Redesigning a nanobody against the ribosome maturation factor RimP

The target is RimP, ribosome maturation factor P, from a member of the Bacteroidota; bacteria use it in assembling the small ribosomal subunit. The sequence here may be one domain of the protein.

Target sequence: MIKRQEIEDLIAEQLEGTDQFLVELTINEANKIQVFLDSDSQLTITDCIKVSRQIESNLDREEDDFELNVSSAGLDLPLRKQRQYKKHLNKLMKIKTNNDETLLLRMDKVNDKSIEGIPLKKNKNAKKGAKKQFIELERVEIPFSSIIEGKIEVVF

The site combines a helix, a strand and nearby loops. The helix offers greasy I45, C48 and I49, then polar S52, charged R53 and acidic E56. The strand runs from L68 to S72, with exposed backbone that a binder's own backbone can pair with. Around them lie loop residues such as L43, T44, D60, R61, L75 and D76.

The binder is a nanobody, a single antibody domain that reaches this site mostly through its long third loop, CDR3. Its residues are numbered straight along the chain, not by an antibody scheme.

Starting binder: QVQLQESGGGLVQAGSSLRLACAATGSSLSIARMGWYRQAPGKQRGMVAIIESDGTTEYADSVKGRFTISRDNAKNTVYLQMNSLKPEDTATYYCHAIVPSVSGGYPEVRSYWGQGTQVTVSS

This is the structural model for those sequences.
């Protein structure tokens, strides 16, 4: 039986003293282990290899085999940790709140317990070629406690 | 998908030498971290030797000076030269690869294992 805590401890040991951190760990019923990492700077292939080796070299396979993938948390994944927000200042974000509203937010400040920024609303009357595709709304502060999901919005 | 196939195992007398080979298909190993691990009955699978993509190697203390890991990127193959074999080297030997993948420009690695080859060293 694969123990989640043992994997978390191995990851924490490897990441000690770095600016890297665990974002998400999943173990499915087929014993596929997926590790998502992030850093305050830029996560590299070498960083992922080190974590993969730490797990593969130390995890007990006595009862069960497993498959292991180690990835960075890419732009396509929701932000899972408050720590991830700071490196995305001034980017567009899709924020789902606990009152079932979804906001498009240009986040420009990250506080200890909240984020701040300018909400944007799509201008339904904008014509093709118009410079103003979004209407800026009144500045908001959103507590992390009210965020269900935050995700970087890719601008086309 | 990467597939790893070990060969070169067998039954030998103590003091003998064996050379294990691990041939890969499905991807080039030139950028992968490769390794040999071994597992005796009732024991955990343990690292024996690792070779990085840049050729840097690492060995378990119990095999230093006796075992040498190497790779031949042209043959997409990794070797383990085992000299001065001892009965305690008896185990199933597994080839292991940690392979970088190009996935949307984000760092990702995947781990692959071979099916194993038996090495038995008699006294």

Each round placed one or more mutations on the incumbent, the best design so far. The structures are computed models, and every verdict on binding is also a computation, drawn from how a structure prediction model judged the interface; nothing was measured.

1. Round 1 combined R33→K in CDR1 with I98→P and E108→Q in CDR3. The predicted result was a binder that held the target far less readily, so the starting design remained the incumbent. Originally R33 lay against the target's I49 but close to R53, a like charge; I98 covered I49, S52 and R53; and E108 rested on S71. In the variant, the model could not place any of the new side chains with confidence. K33 kept the positive charge near R53, while P98 gave up isoleucine's flexible greasy chain, but the round can't say which mutation did the harm.

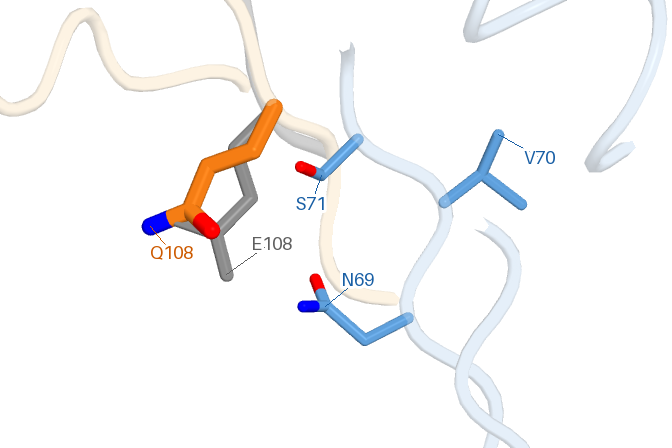
E108→Q on the binder, with the old side chain in gray, the new one in orange and the target's N69, V70 and S71 in blue. The close-ups each come from a single predicted structure, whose polar contacts are dashed; the discussion ignores those that don't recur across predictions.

2. Round 2 tested H96→S, near the start of CDR3. The resulting binder was predicted to be looser on the target than the incumbent, which stayed in place. H96 had packed against the target's E56, whereas S96 found no lasting contact. A likely reason is size: serine is much shorter than histidine and leaves E56 uncovered on that side. Elsewhere, the binder's R45 came to rest on R61, while I50 lost its contact with R53.

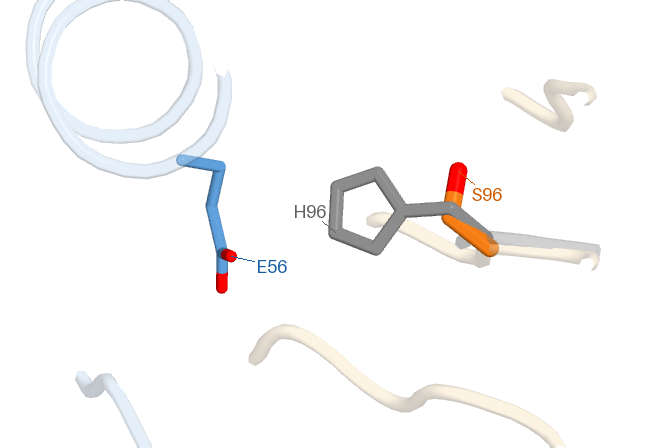
H96→S on the binder, shown beside the target's E56.

3. Round 3 changed a single CDR2 residue, I50→D. The verdict was stabilizing, with binding predicted to be better than the incumbent's, and the D50 design took over as incumbent. I50 had only packed against the target's R53; D50 formed a salt bridge with it. The inference is simple: a negative side chain suits a positively charged neighbor better than a greasy one does. R33 also came to pack on R53, while R110 lost its contact with N69.

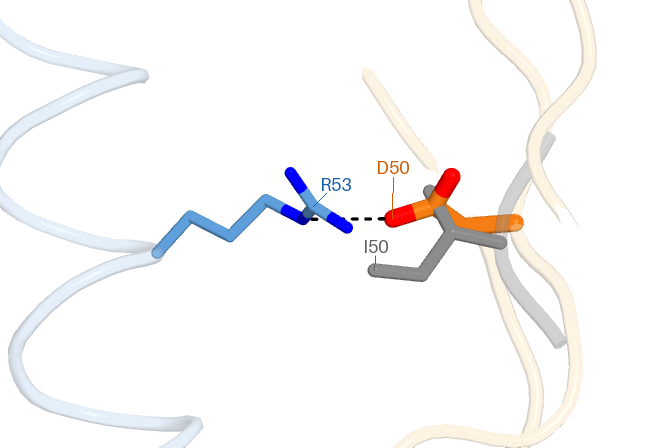
I50→D on the binder, facing the target's R53.

4. Round 4 paired A32→V in CDR1 with I98→F in CDR3. The effect on the binder's hold was predicted to be much looser, and the D50 design was kept. Position 32 only grazed the target's I49 before and after. F98 spread further than I98, covering S52 and R53 as well as I49. Yet Y37 lost its hydrogen bond to S57, and H96 and S111 both came away from E56. Perhaps the bulkier side chains displaced their neighbors, though the contacts don't show which mutation was to blame.

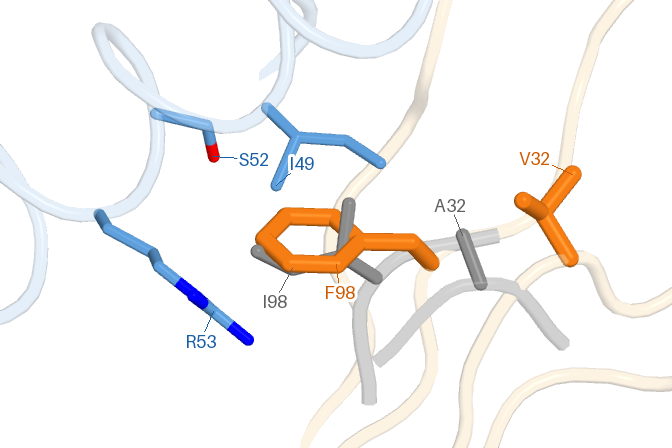
A32→V and I98→F on the binder, with the target's I49, S52 and R53.

5. Round 5 brought A32→L together with S111→L, the latter near the end of CDR3. Against RimP, the pair made for a much worse binder by prediction, and the incumbent stood. S111 had made a hydrogen bond to E56, packed against it, and paired backbone to backbone with L68. The model could settle neither leucine into a confident position. Leucine's side chain cannot hydrogen-bond, which probably counted against it beside E56, but the larger residue at position 32 may have contributed too.

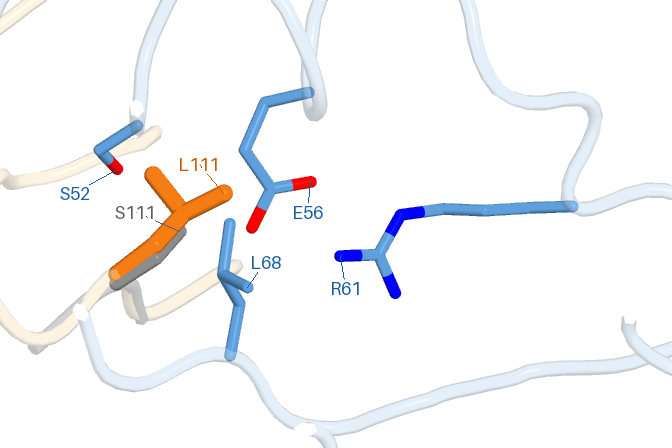
S111→L on the binder, laid onto the earlier design's pose, near the target's S52, E56, R61 and L68.

6. Round 6 returned to the same position with S111→N alone. The binder was now predicted to bind the target less readily, so S111 was retained. N111 exchanged serine's hydrogen bond to E56 for side-chain hydrogen bonds to S52 and to the backbone of L68, and kept both the backbone pairing with L68 and the packing on E56. On paper that looks like a fair trade. The one visible cost was nearby, where E108 lost its hydrogen bond to N69 and its packing there. The contacts alone don't settle why the design fell back.

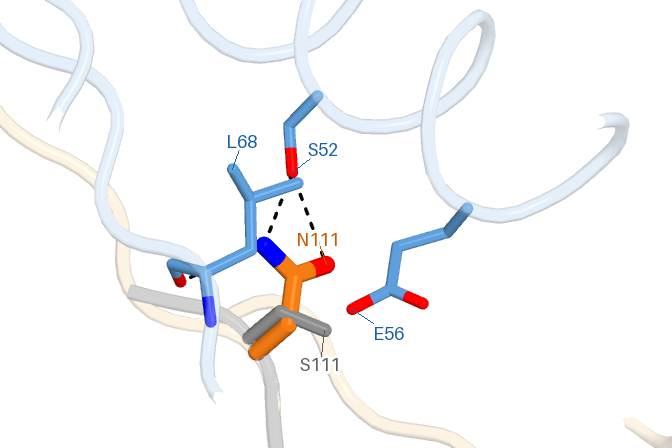
S111→N on the binder, with the target's S52, E56 and L68.

7. Round 7 combined R33→I, P107→L and S111→N. The resulting binder was predicted to be tighter than the incumbent, and all three mutations were carried forward. I33 packed on the target's I49 and R53 without arginine's like charge. L107 kept P107's contacts with T44, I45 and S72, and extended them to L43 and C48. N111 again bonded to S52 and to the backbone of L68. There were losses: E58's salt bridge with R53 and H96's contact with E56 both disappeared. Greasier side chains facing a partly greasy surface offer a plausible reason, but the gain belongs to the set, not to any one member.

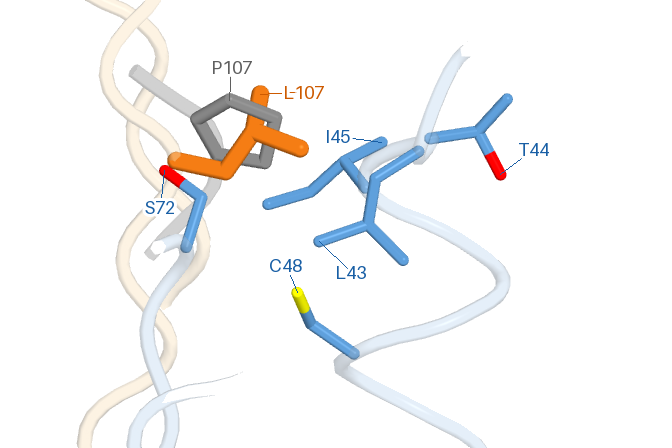
P107→L on the binder, against the target's L43, T44, I45, C48 and S72.

8. Round 8 made two CDR3 mutations, G105→Y and V109→P. The verdict was destabilizing, again by prediction, and the round 7 design stayed. Y105 gained packing on G74, L75 and D76, where G105 had barely brushed S72. P109 still lay against I45, C48 and I49, but the backbone hydrogen bond between position 109 and V70 was gone. Proline's ring makes it a poor partner in backbone pairing, which may explain the setback despite the tyrosine's new contacts.

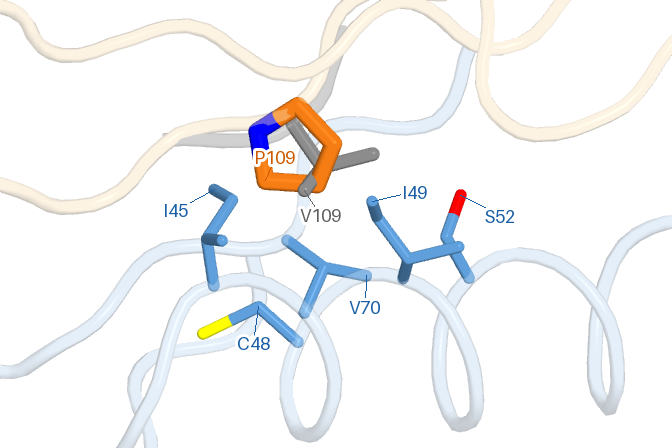
V109→P on the binder, with the target's I45, C48, I49, S52 and V70.

9. Round 9 replaced the same valine on its own, V109→Y. The computed effect was a much looser hold, and V109 was kept. V109 had packed among I45, C48 and I49 while its backbone paired with V70. The model found no confident placement for Y109. Tyrosine is far larger than valine and carries a polar hydroxyl, so it probably fits poorly in the space a compact greasy residue had filled.

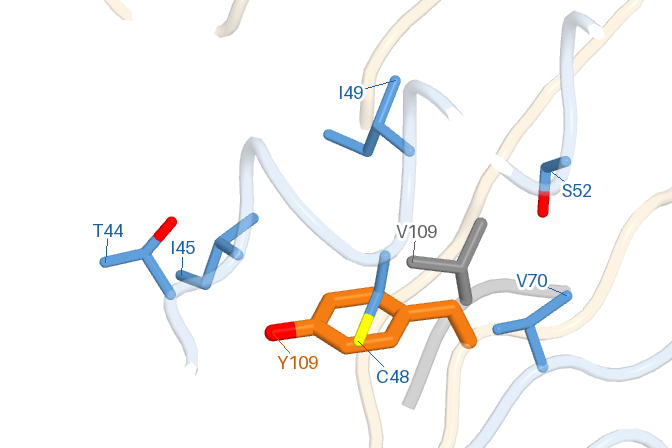
V109→Y on the binder, near the target's T44, I45, C48, I49, S52 and V70.

10. Round 10 changed two neighboring glycines in CDR3, G104→P and G105→L. Together they made for a better binder, according to the prediction, and both entered the incumbent. P104 only skimmed L75, much as G104 had. L105 did more: its backbone paired with that of L75, and its side chain packed on D76 and V154. Y106 lost its contact with S71, and R110 its contact with N69. A greasy side chain where glycine had none is a reasonable explanation, though P104 may also have helped by stiffening the loop.

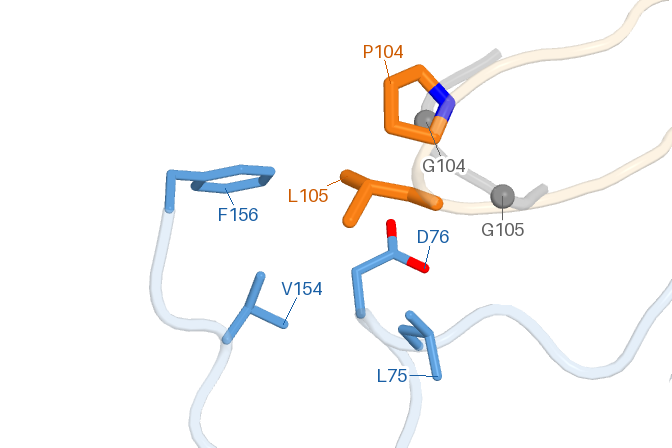
G104→P and G105→L on the binder, with the target's L75, D76, V154 and F156.

11. Round 11 tried I33→K in CDR1 and Y106→R in CDR3. The model expected this binder to hold the target less readily, and the round 10 design stayed in place. R106 formed a salt bridge with D76 and packed on L77, where Y106 had only brushed S72 and G74. K33, however, gave up I33's packing on I49 and put a positive charge close to R53. That repulsion may have outweighed the new salt bridge, but the two mutations were not tested separately.

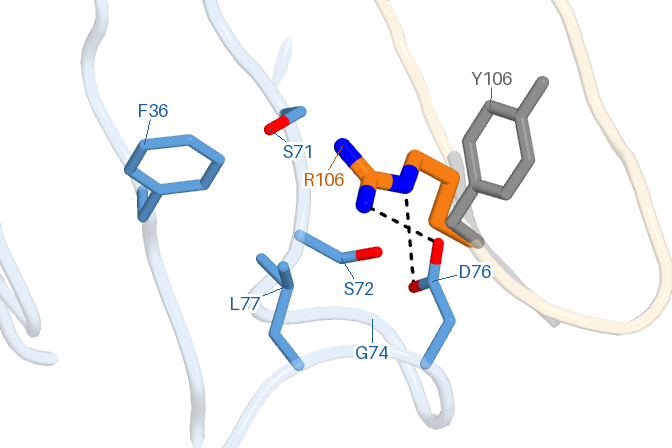
Y106→R on the binder, among the target's F36, S71, S72, G74, D76 and L77.

12. Round 12 made one mutation, P100→S in CDR3. The resulting binder was predicted to be about as tight as the incumbent, which was kept. Both P100 and S100 packed on the target's I45, which fits the small change in outcome. Around them, I98 gained a contact with I49 and R110 one with N69, while I33 lost I49 and E52 lost its salt bridge with R53. Such gains and losses may roughly have canceled out.

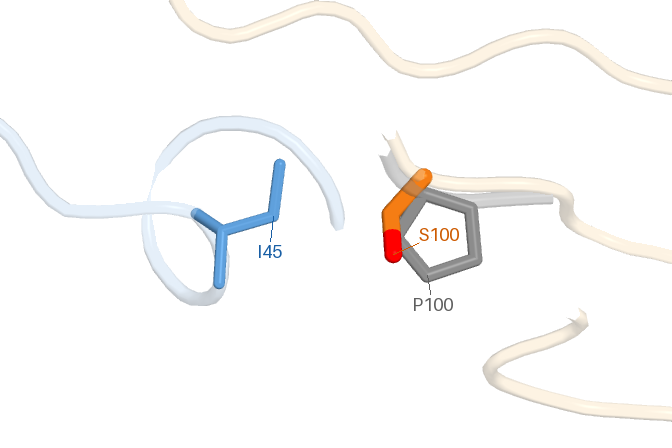
P100→S on the binder, beside the target's I45.

13. Round 13 combined Y106→T, V109→W and R110→S, all in CDR3. The verdict was strongly destabilizing, as computed, and none of the three was carried forward. Y106 and R110 had made only glancing contacts with the target, while V109 both packed on the helix and paired with V70. None of the replacements could be placed with confidence. Tryptophan's bulk in valine's compact spot is the likeliest culprit, but with three mutations at once that remains a guess.

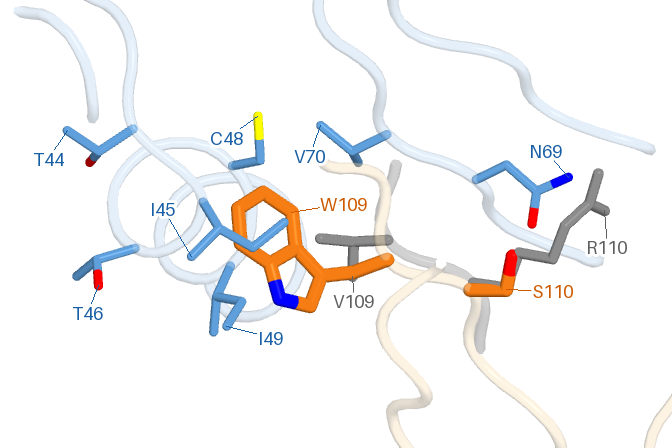
V109→W and R110→S on the binder, laid onto the earlier design's pose, near the target's T44, I45, T46, C48, I49, N69 and V70.

14. Round 14 tested N111→L alone. The effect on the binder's hold was predicted to be much looser, and N111 stayed. L111 still packed on E56 and also touched L68, but every hydrogen bond N111 had made, to S52 and to L68, was lost. R110 gained a salt bridge with E67 and a contact with N69, evidently not enough to compensate. The likely reason is polarity: leucine's side chain has nothing with which to replace asparagine's hydrogen bonds.

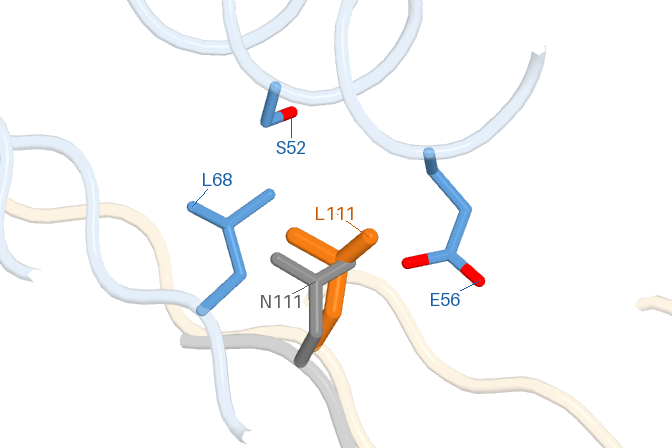
N111→L on the binder, with the target's S52, E56 and L68.

15. Round 15 reversed two earlier changes, L105→G and N111→S. Against the target this made for a worse binder by prediction, so L105 and N111 remained. G105 merely brushed S72, G74 and L75, having lost both the packing on D76 and V154 and the backbone pairing with L75. S111 recovered a hydrogen bond to E56 but gave up those to S52 and the backbone of L68. Losing leucine's greasy surface probably hurt, though serine's share can't be separated out.

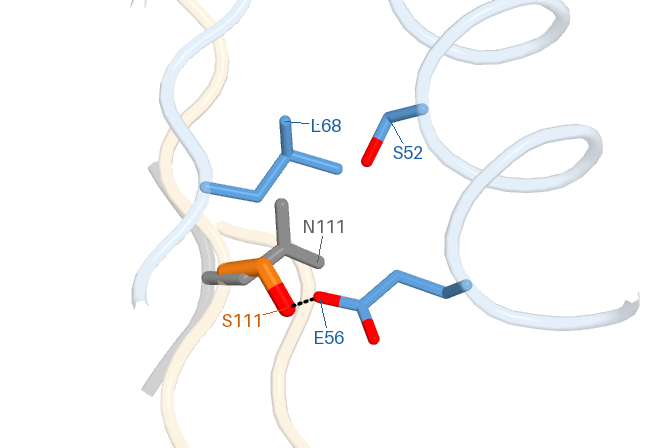
N111→S on the binder, with the target's S52, E56 and L68.

16. Round 16 paired L107→H with R110→Y. The binder was now predicted to bind the target less readily, and the incumbent was unchanged. H107 gained a side-chain hydrogen bond to the backbone of L43 and kept its own backbone bonds to S72, but no longer packed on L43 or C48. Y110 settled on N69. Histidine is more polar than leucine and perhaps less at home beside these greasy neighbors. Q44 also came off D60, and E52 lost its salt bridge with R53.

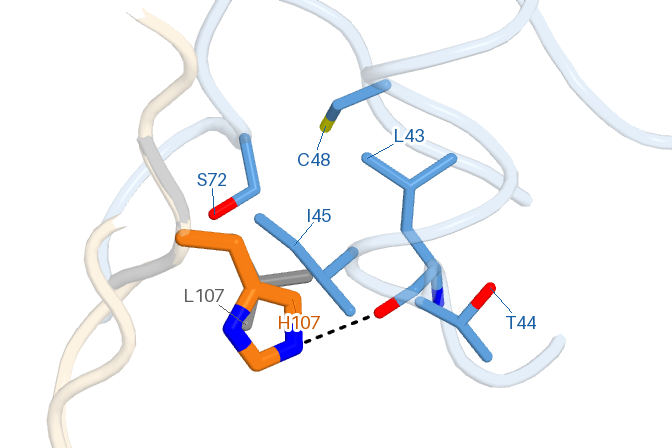
L107→H on the binder, against the target's L43, T44, I45, C48 and S72.

17. Round 17 placed two tryptophans in CDR3, P100→W and L105→W. The resulting binder was predicted to be looser than the incumbent, so neither was kept. W100 still packed on I45, and W105 held all of L105's contacts while adding packing on L75. The losses lay elsewhere: I33 left I49, V109 left I45, and E52's salt bridge with R53 broke. The extra bulk may have shifted the binder slightly, at the cost of contacts made by other residues.

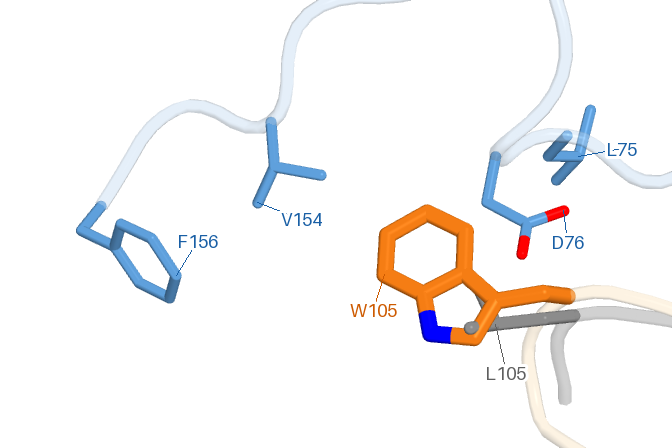
L105→W on the binder, with the target's L75, D76, V154 and F156.

18. Round 18 introduced three phenylalanines, I98→F, Y106→F and L107→F. The verdict was strongly destabilizing by prediction, and the incumbent held. F107 matched L107's contacts, F106 grazed S72 and G74 just as Y106 had, and F98 reached I49 and S52 as well as R53. Meanwhile Q44 lost D60, V102 lost I45, and E52 lost its salt bridge with R53. Those losses may be part of the answer, but the contacts don't fully account for so large a drop.

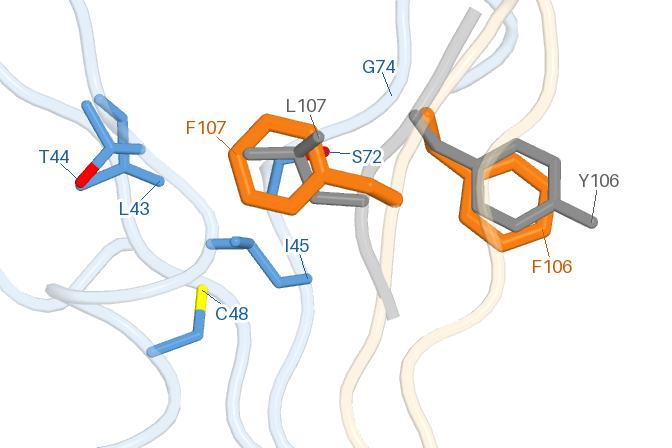
Y106→F and L107→F on the binder, near the target's L43, T44, I45, C48, S72 and G74.

The best design overall was therefore the one from round 10, carrying R33→I, I50→D, G104→P, G105→L, P107→L and S111→N. It was predicted to bind far better than the starting nanobody.

Final binder: QVQLQESGGGLVQAGSSLRLACAATGSSLSIAIMGWYRQAPGKQRGMVADIESDGTTEYADSVKGRFTISRDNAKNTVYLQMNSLKPEDTATYYCHAIVPSVSPLYLEVRNYWGQGTQVTVSS

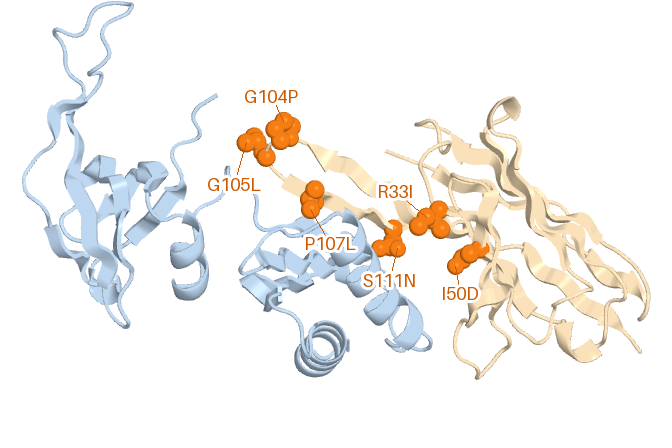
The whole final complex, with the target in pale blue, the binder in pale orange and the side chains that differ from the start as orange spheres.

What does this target want from a binder? The predictions favor a negative charge facing R53. D50 is the clearest case, since it improved the design on its own; E52 also bridges to R53 in the final model. Position 33 seems to prefer a greasy residue over a positive one, although isoleucine and lysine were each tried only in company.

Against the helix, the predictions favor a compact, greasy V109 whose backbone pairs with V70. Tyrosine failed there alone, and proline and tryptophan fared badly in combinations. Leucine looks best of the residues tried at 107, beside L43, I45 and C48, and at 105, beside D76 and V154, but neither was tested in isolation. Position 100 tolerated serine, so its exact side chain appears to matter less.

Position 111 calls for a polar side chain that can hydrogen-bond near S52, E56 and L68. Leucine was predicted to be poor there even by itself, while the choice between serine and asparagine seems to depend on the surrounding design. The things to avoid are positive charge near R53, greasy residues at 111, and added bulk at 109. Larger aromatics at 98, 105 and 107 also deserve caution: they often kept or widened their own contacts, yet the designs carrying them were predicted to bind worse.